Biochemist: The target is antitermination protein Q from Pasteurella multocida, with this sequence: MTTINRSDVKKMLRKWGHWGNIRFGTEYPSSAPLMYQRQKIAYCSSRCNDAQGMILDQFVSNLACVNEEYRELLVAVYVYQVPLSVISKENDRAERTIRDWLETAELIVLGQIIQNRKTMATLSFLVA

The starting minibinder is: MKALLRYAERQLKKTMRYARRMLKRMRKRGSFDPEIIRYLIRRLRRAIRMYLYFLRKAKKKANA

Predicted complex (target, then binder):
Amino acid sequence: MTTINRSDVKKMLRKWGHWGNIRFGTEYPSSAPLMYQRQKIAYCSSRCNDAQGMILDQFVSNLACVNEEYRELLVAVYVYQVPLSVISKENDRAERTIRDWLETAELIVLGQIIQNRKTMATLSFLVA
Amino acid sequence: MKALLRYAERQLKKTMRYARRMLKRMRKRGSFDPEIIRYLIRRLRRAIRMYLYFLRKAKKKANA
Repeated sequence: MTTINRSDVKKMLRKWGHWGNIRFGTEYPSSAPLMYQRQKIAYCSSRCNDAQGMILDQFVSNLACVNEEYRELLVAVYVYQVPLSVISKENDRAERTIRDWLETAELIVLGQIIQNRKTMATLSFLVA
Repeated sequence: MKALLRYAERQLKKTMRYARRMLKRMRKRGSFDPEIIRYLIRRLRRAIRMYLYFLRKAKKKANA
């Protein structure tokens, strides 16, 4: 089993955020034309499957036990792609401080991933 | 929360302007591409969902 770093976690969380947007009502109809189906296939390859999404969603949700602001930060950044400058303004903090919070939140997710080899195997397909 | 709501409102307004431009172009060409229409609806739904999410969070914090 190879090492997983924070850069890998970023890739996983981007796909998790994409997966969350689909579940909130942006799905394509199954009867769509071929060009629509190709676009749907490319869109699916940029996100995780339901099993992977549920795992990551639980890990993100667990951040509320440490600090609810960490969970909200990951949602803002990865689900809604809010720029850090906006988050900085909202919290009246330098962007570097927001990046530090984001790094901490990502490392907590990493810690949860590495606790279980089966989980690591399941999620490692997102970064290969 | 005020900055997040303002950002979400700006994104919704930008998305509506973009949709209006695309509809104008399709009307000039005389054809409406269903793939582009579905894409525009998806963009609008996402912008609305973001606004509602931050609105709910702002209300929750105000009540706490």

Structural biologist: All structures and binding outcomes here are predicted by a model, and none is measured in an assay.

Biochemist: What do the binder mutations E35→P and R38→G, both in helix 2, do?

Structural biologist: They are predicted to stabilize the complex, and this candidate becomes the template. E35 lay against target Y36 and R38 grazed target P29. The binder repositions, and neither replacement keeps a consistent partner, so the contacts don't explain the gain.

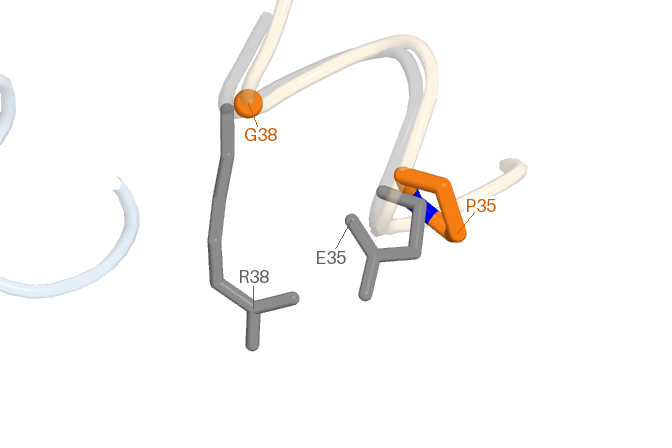
E35→P and R38→G, with the old binder overlaid on the new pose and no target residue near enough to draw; close-ups show old side chains in gray, new ones in orange and target residues in blue. Here and below, any dashes link polar atoms that lie close in one sampled model; some don't hold up in repeat predictions, and the text doesn't count them.

Biochemist: What about M1→Q with R46→H?

Structural biologist: The modelled interface deteriorates sharply, so the template stays. M1, in the N-terminal loop, made a backbone hydrogen bond to target E90, and R46 in helix 2 hydrogen-bonded to target Q81. The candidate cannot be placed reliably. Histidine may be too short to reach Q81, but either mutation could be responsible.

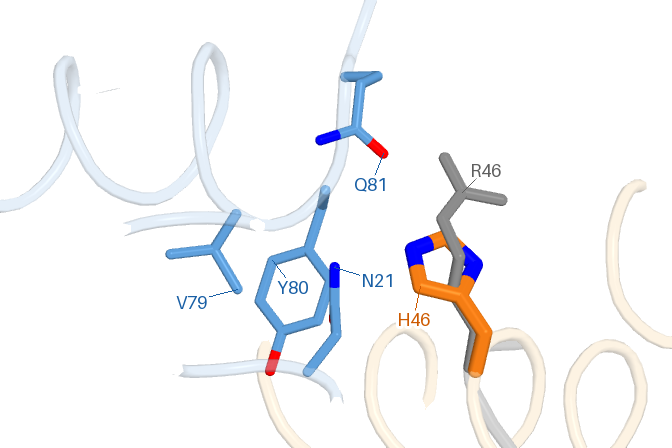
R46→H overlaid on the template's pose, beside target N21, V79, Y80 and Q81.

Biochemist: And I41→V, in helix 2?

Structural biologist: Predicted binding is about the same, and I41 stays. Neither side chain touches the target consistently. As the binder shifts, its R42 meets target T26 and its R49 hydrogen-bonds to target N21, while its K57 loses a salt bridge to target E68. These changes may offset each other.

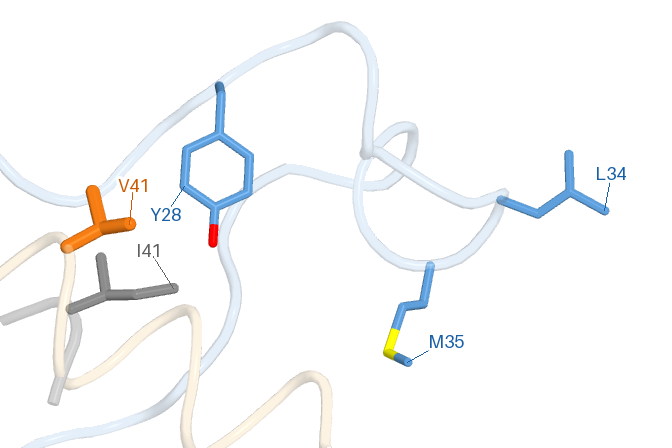
I41→V near target Y28, L34 and M35.

Biochemist: How does L4→M in helix 1 fare?

Structural biologist: The modelled interface is essentially unchanged, so we keep leucine. Both residues rest against target E90 and hydrogen-bond to it through the backbone, which needs no particular side chain. Methionine also reaches target I87, and binder F54 meets target Y80, but K57 again loses its bridge to E68.

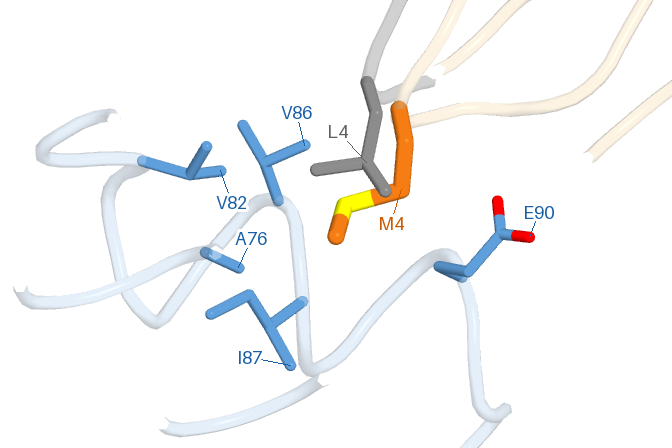
L4→M among target A76, V82, V86, I87 and E90.

Biochemist: Suppose helix 2 takes L44→A, F54→N and R56→E together.

Structural biologist: That candidate is predicted to bind far worse and is dropped, with no trustworthy pose to inspect. L44 and R56 had no lasting target partners, whereas F54 sat against target V82. Putting a polar amide on that hydrophobic surface is a plausible cause, though the other mutations could also disturb the binder.

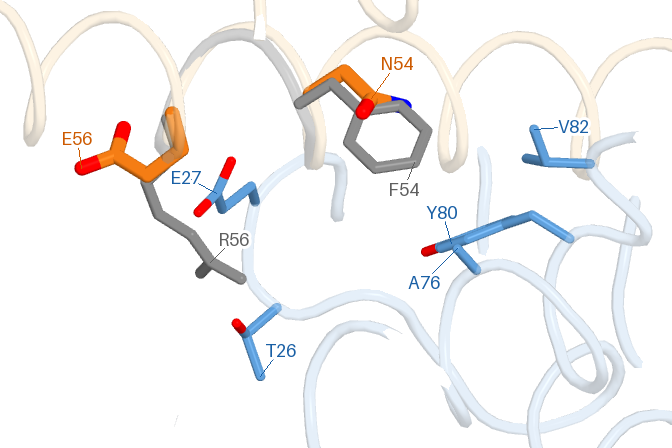
F54→N and R56→E overlaid on the template's pose, with target T26, E27, A76, Y80 and V82.

Biochemist: What happens with R46→E alone?

Structural biologist: It is predicted to destabilize the complex severely, and R46 stays. Arginine hydrogen-bonded to target Q81, while the glutamate candidate has no dependable placement. A carboxylate cannot donate hydrogen bonds and would probably be unwelcome near the target's backbone carbonyls here.

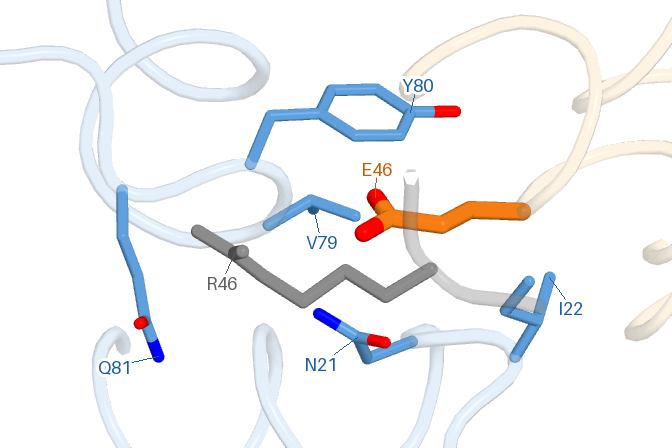
R46→E beside target N21, I22, V79, Y80 and Q81.

Biochemist: And K57→R, toward the end of helix 2?

Structural biologist: The modelled interface improves, giving a new template. Lysine formed salt bridges with target E68 and E72 but lay near the positive target R71. In the adjusted pose, arginine bridges to E69, E72 and E90 and lies along E72. Its broad guanidinium group seems well suited to this acidic cluster. Binder K61 also pairs with target E69, and F54 meets Y80.

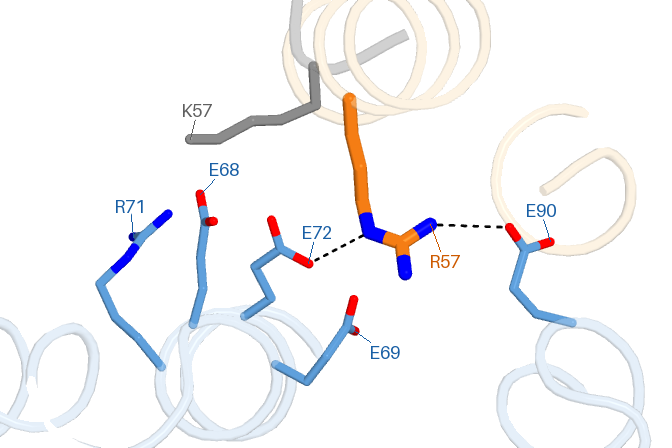
K57→R with target E68, E69, R71, E72 and E90.

Biochemist: What does R57→Q do at that same position?

Structural biologist: It is predicted to bind worse, so arginine remains. The binder moves, and glutamine only brushes target R71 and E72. It is shorter and neutral, and the loss of the salt bridges suggests that this site rewards positive charge.

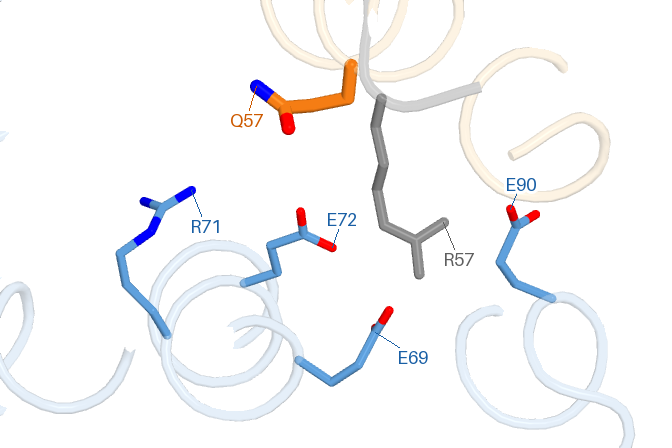
R57→Q with target E69, R71, E72 and E90.

Biochemist: How about L4→V, P35→M and R46→A?

Structural biologist: The modelled interface deteriorates greatly, and none is kept. In the template, L4 touches target E90 and P35 now rests on target Y36. R46 lies against target N21 and hydrogen-bonds to Q81 and the backbone of Y80. Alanine could not reach that far, but with combined mutations and no credible pose, the cause is uncertain.

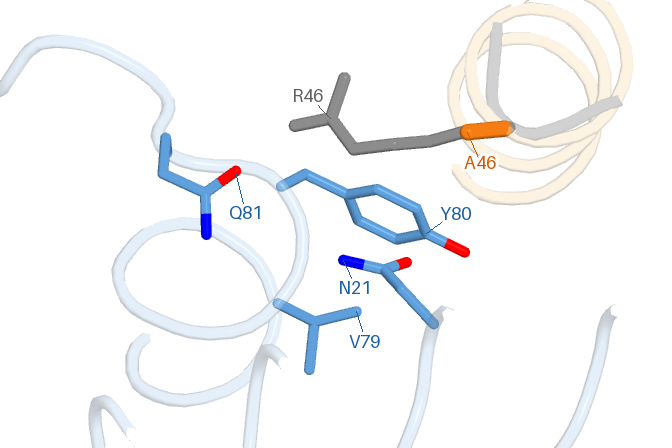
R46→A overlaid on the template's pose, near target N21, V79, Y80 and Q81.

Biochemist: What is the effect of M50→H, in the middle of helix 2?

Structural biologist: The candidate is predicted to bind much worse, so methionine stays. M50 nestled against target Y80, and with histidine the model finds no convincing arrangement. A flexible, nonpolar chain probably fits against that ring in a way that a rigid, polar imidazole cannot.

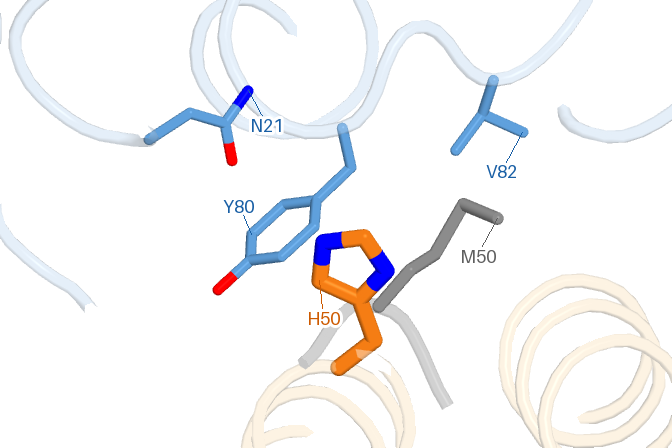
M50→H beside target N21, Y80 and V82.

Biochemist: Take K2→S, A3→P and P35→R together.

Structural biologist: They are predicted to stabilize the complex, and all enter the template. In the loop, S2 hydrogen-bonds to target E90, as the backbone of K2 did. P3 keeps alanine's contacts with target K89 and E90 but loses its backbone hydrogen bond. R35 gives up proline's contact with target Y36, and binder R49 leaves target F24 as the pose adjusts. Serine followed by proline often starts a helix well, which may help helix 1, but no mutation can be credited alone.

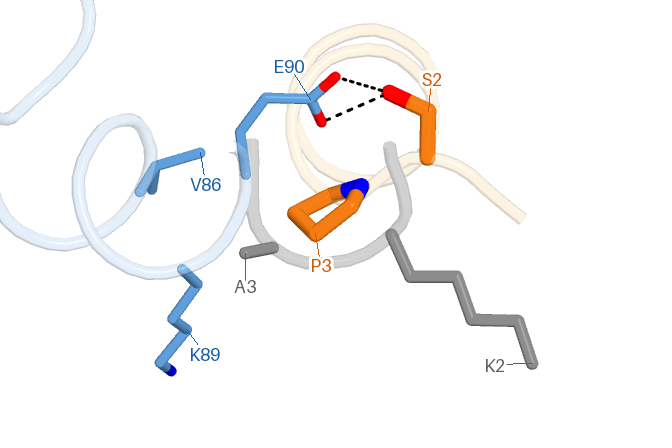
A3→P and K2→S next to target V86, K89 and E90.

Biochemist: And P34→Y with Y53→V, both in helix 2?

Structural biologist: The modelled interface deteriorates, and the template stands. Neither residue at 34 engages the target steadily. Y53 covered target V75 and Y80, while the smaller valine reaches only Y80. The displaced binder gains contacts with target Y36, G25 and V79 but loses the salt bridges from its R57 to E90 and its K61 to E69. Reduced coverage at 53 may contribute, though the pair is not separated.

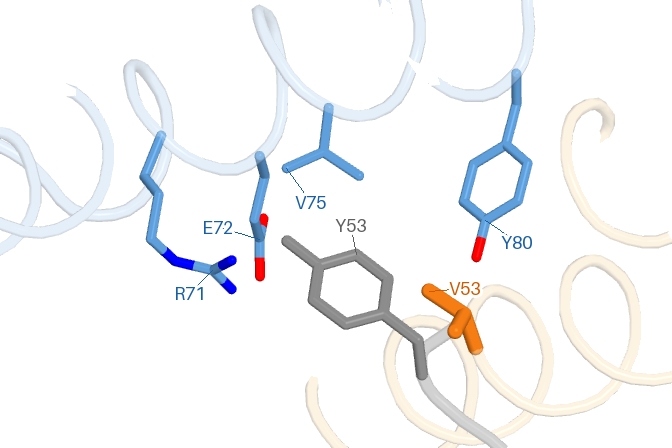
Y53→V with target R71, E72, V75 and Y80.

Biochemist: What about tyrosines near both ends, P3→Y and K61→Y?

Structural biologist: They are predicted to destabilize the complex and are not kept. Y3 still touches target K89 and E90 and regains the backbone hydrogen bond. Y61 trades lysine's salt bridge with target E69 for packing and a hydrogen bond at E72. Fresh contacts in the altered pose, including a bridge from binder K60 to target E68, apparently don't compensate. Losing either the proline or the charge could matter.

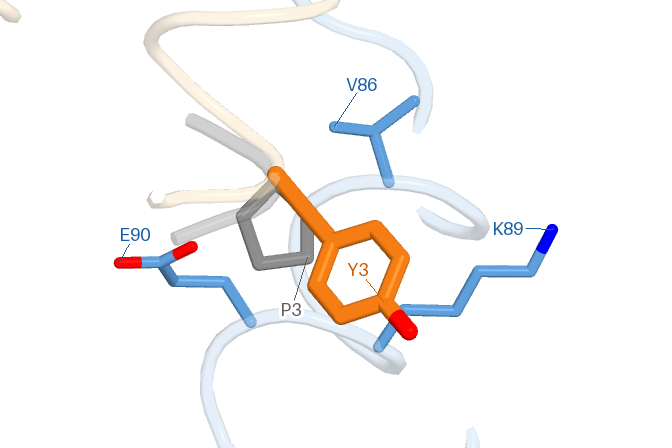
P3→Y beside target V86, K89 and E90.

Biochemist: How does R49→L in helix 2 compare?

Structural biologist: Predicted binding holds level, and R49 is retained. Arginine hydrogen-bonded to the backbone of target G20, whereas leucine leans on target F24. A hydrophobic contact seems able to replace the polar one beside this loop.

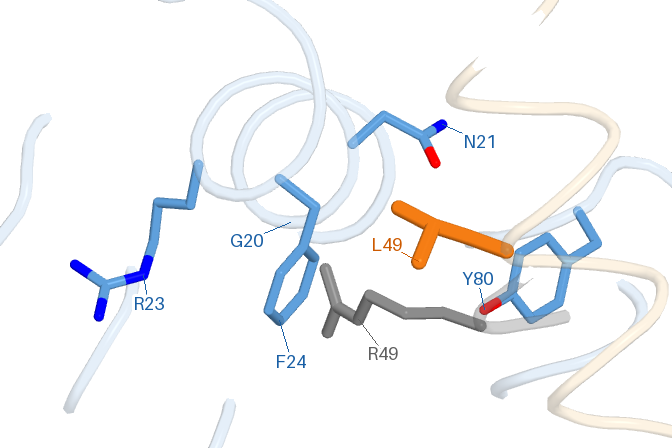
R49→L among target G20, N21, R23, F24 and Y80.

Biochemist: And the combination P3→A, R43→N and R46→I?

Structural biologist: The modelled interface is about as good as before, so the template is unchanged. A3 keeps the contacts with target K89 and E90 and restores the backbone hydrogen bond, while position 43 makes no regular contact either way. In a shifted pose, I46 still touches target N21 but loses the hydrogen bonds to Y80 and Q81. Those bonds therefore look dispensable in this combination, perhaps because a bulky nonpolar side chain can fill the space.

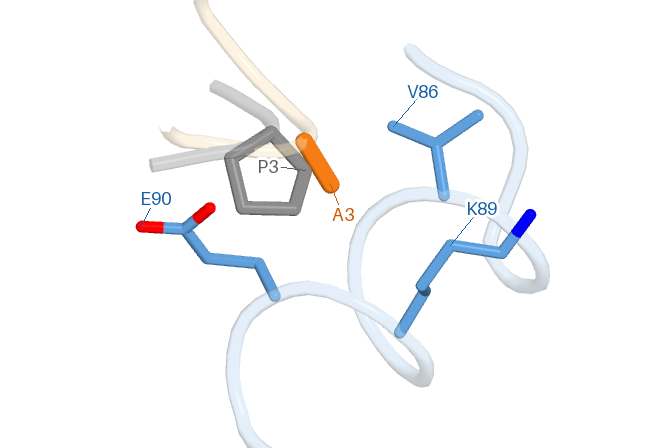
P3→A beside target V86, K89 and E90.

Biochemist: What does Y53→F do?

Structural biologist: It is predicted to bind better and becomes the template. Phenylalanine keeps tyrosine's contacts with target V75 and Y80 and adds E72. Binder R49 returns to target F24, while F54 loses touch with Y80. Removing the hydroxyl may let the ring settle more snugly without burying a polar group.

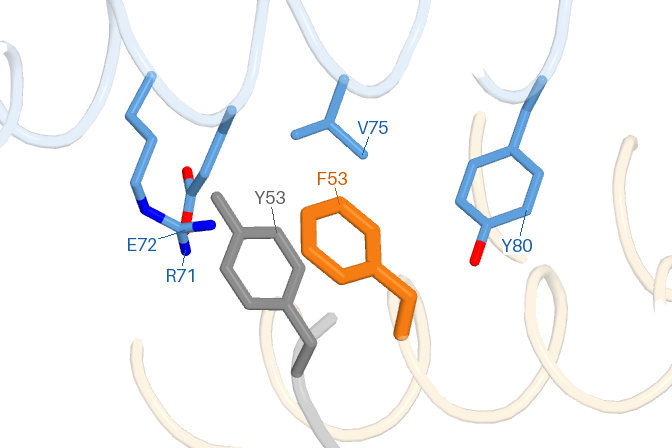
Y53→F with target R71, E72, V75 and Y80.

Biochemist: Which design is best overall?

Structural biologist: That last template, which is predicted to bind far better than the start and has a confidently modelled interface. It carries K2→S, A3→P, E35→R, R38→G, Y53→F and K57→R.

Its sequence is: MSPLLRYAERQLKKTMRYARRMLKRMRKRGSFDPRIIGYLIRRLRRAIRMYLFFLRRAKKKANA

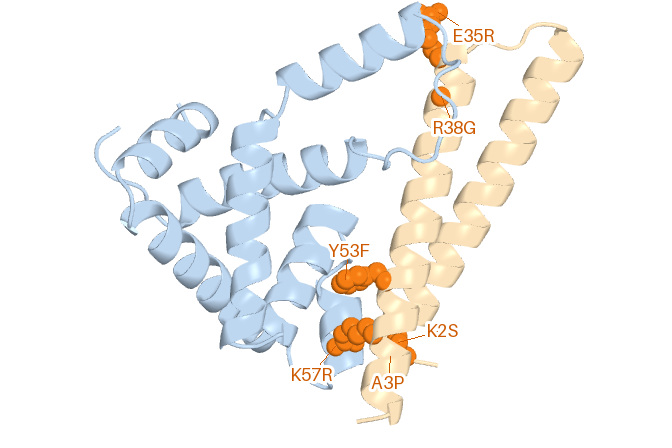
The final complex, with the target pale blue, the binder pale orange and side chains that differ from the start as orange spheres.

Biochemist: So what does this target want from a binder?

Structural biologist: The predictions favor a hydrophobic center flanked by positive charge. Binder M50, F53 and F54 cover target V75, A76, Y80 and V82, with a flexible nonpolar chain favored at 50 and phenylalanine preferred to tyrosine at 53. Beside them, arginine at 57 serves the target's E69, E72 and E90 better than lysine or glutamine, and K61 also pairs with E69.

In helix 1, binder P3 and L4 meet the target around K89 and E90, and Y7 lies over V82, P83 and V86. Position 4 accepts leucine or methionine. Along helix 2, binder R45 pairs with target E27, R49 meets F24, and R46 reaches N21, Y80 and Q81. Leucine is tolerated at 49, as is isoleucine at 46 in the combination tried.

The predictions argue most clearly against glutamate at 46, histidine at 50 and glutamine at 57. Histidine or alanine at 46, valine at 53, asparagine at 54 and tyrosine at 3 or 61 also warrant caution, though each appears only alongside other mutations.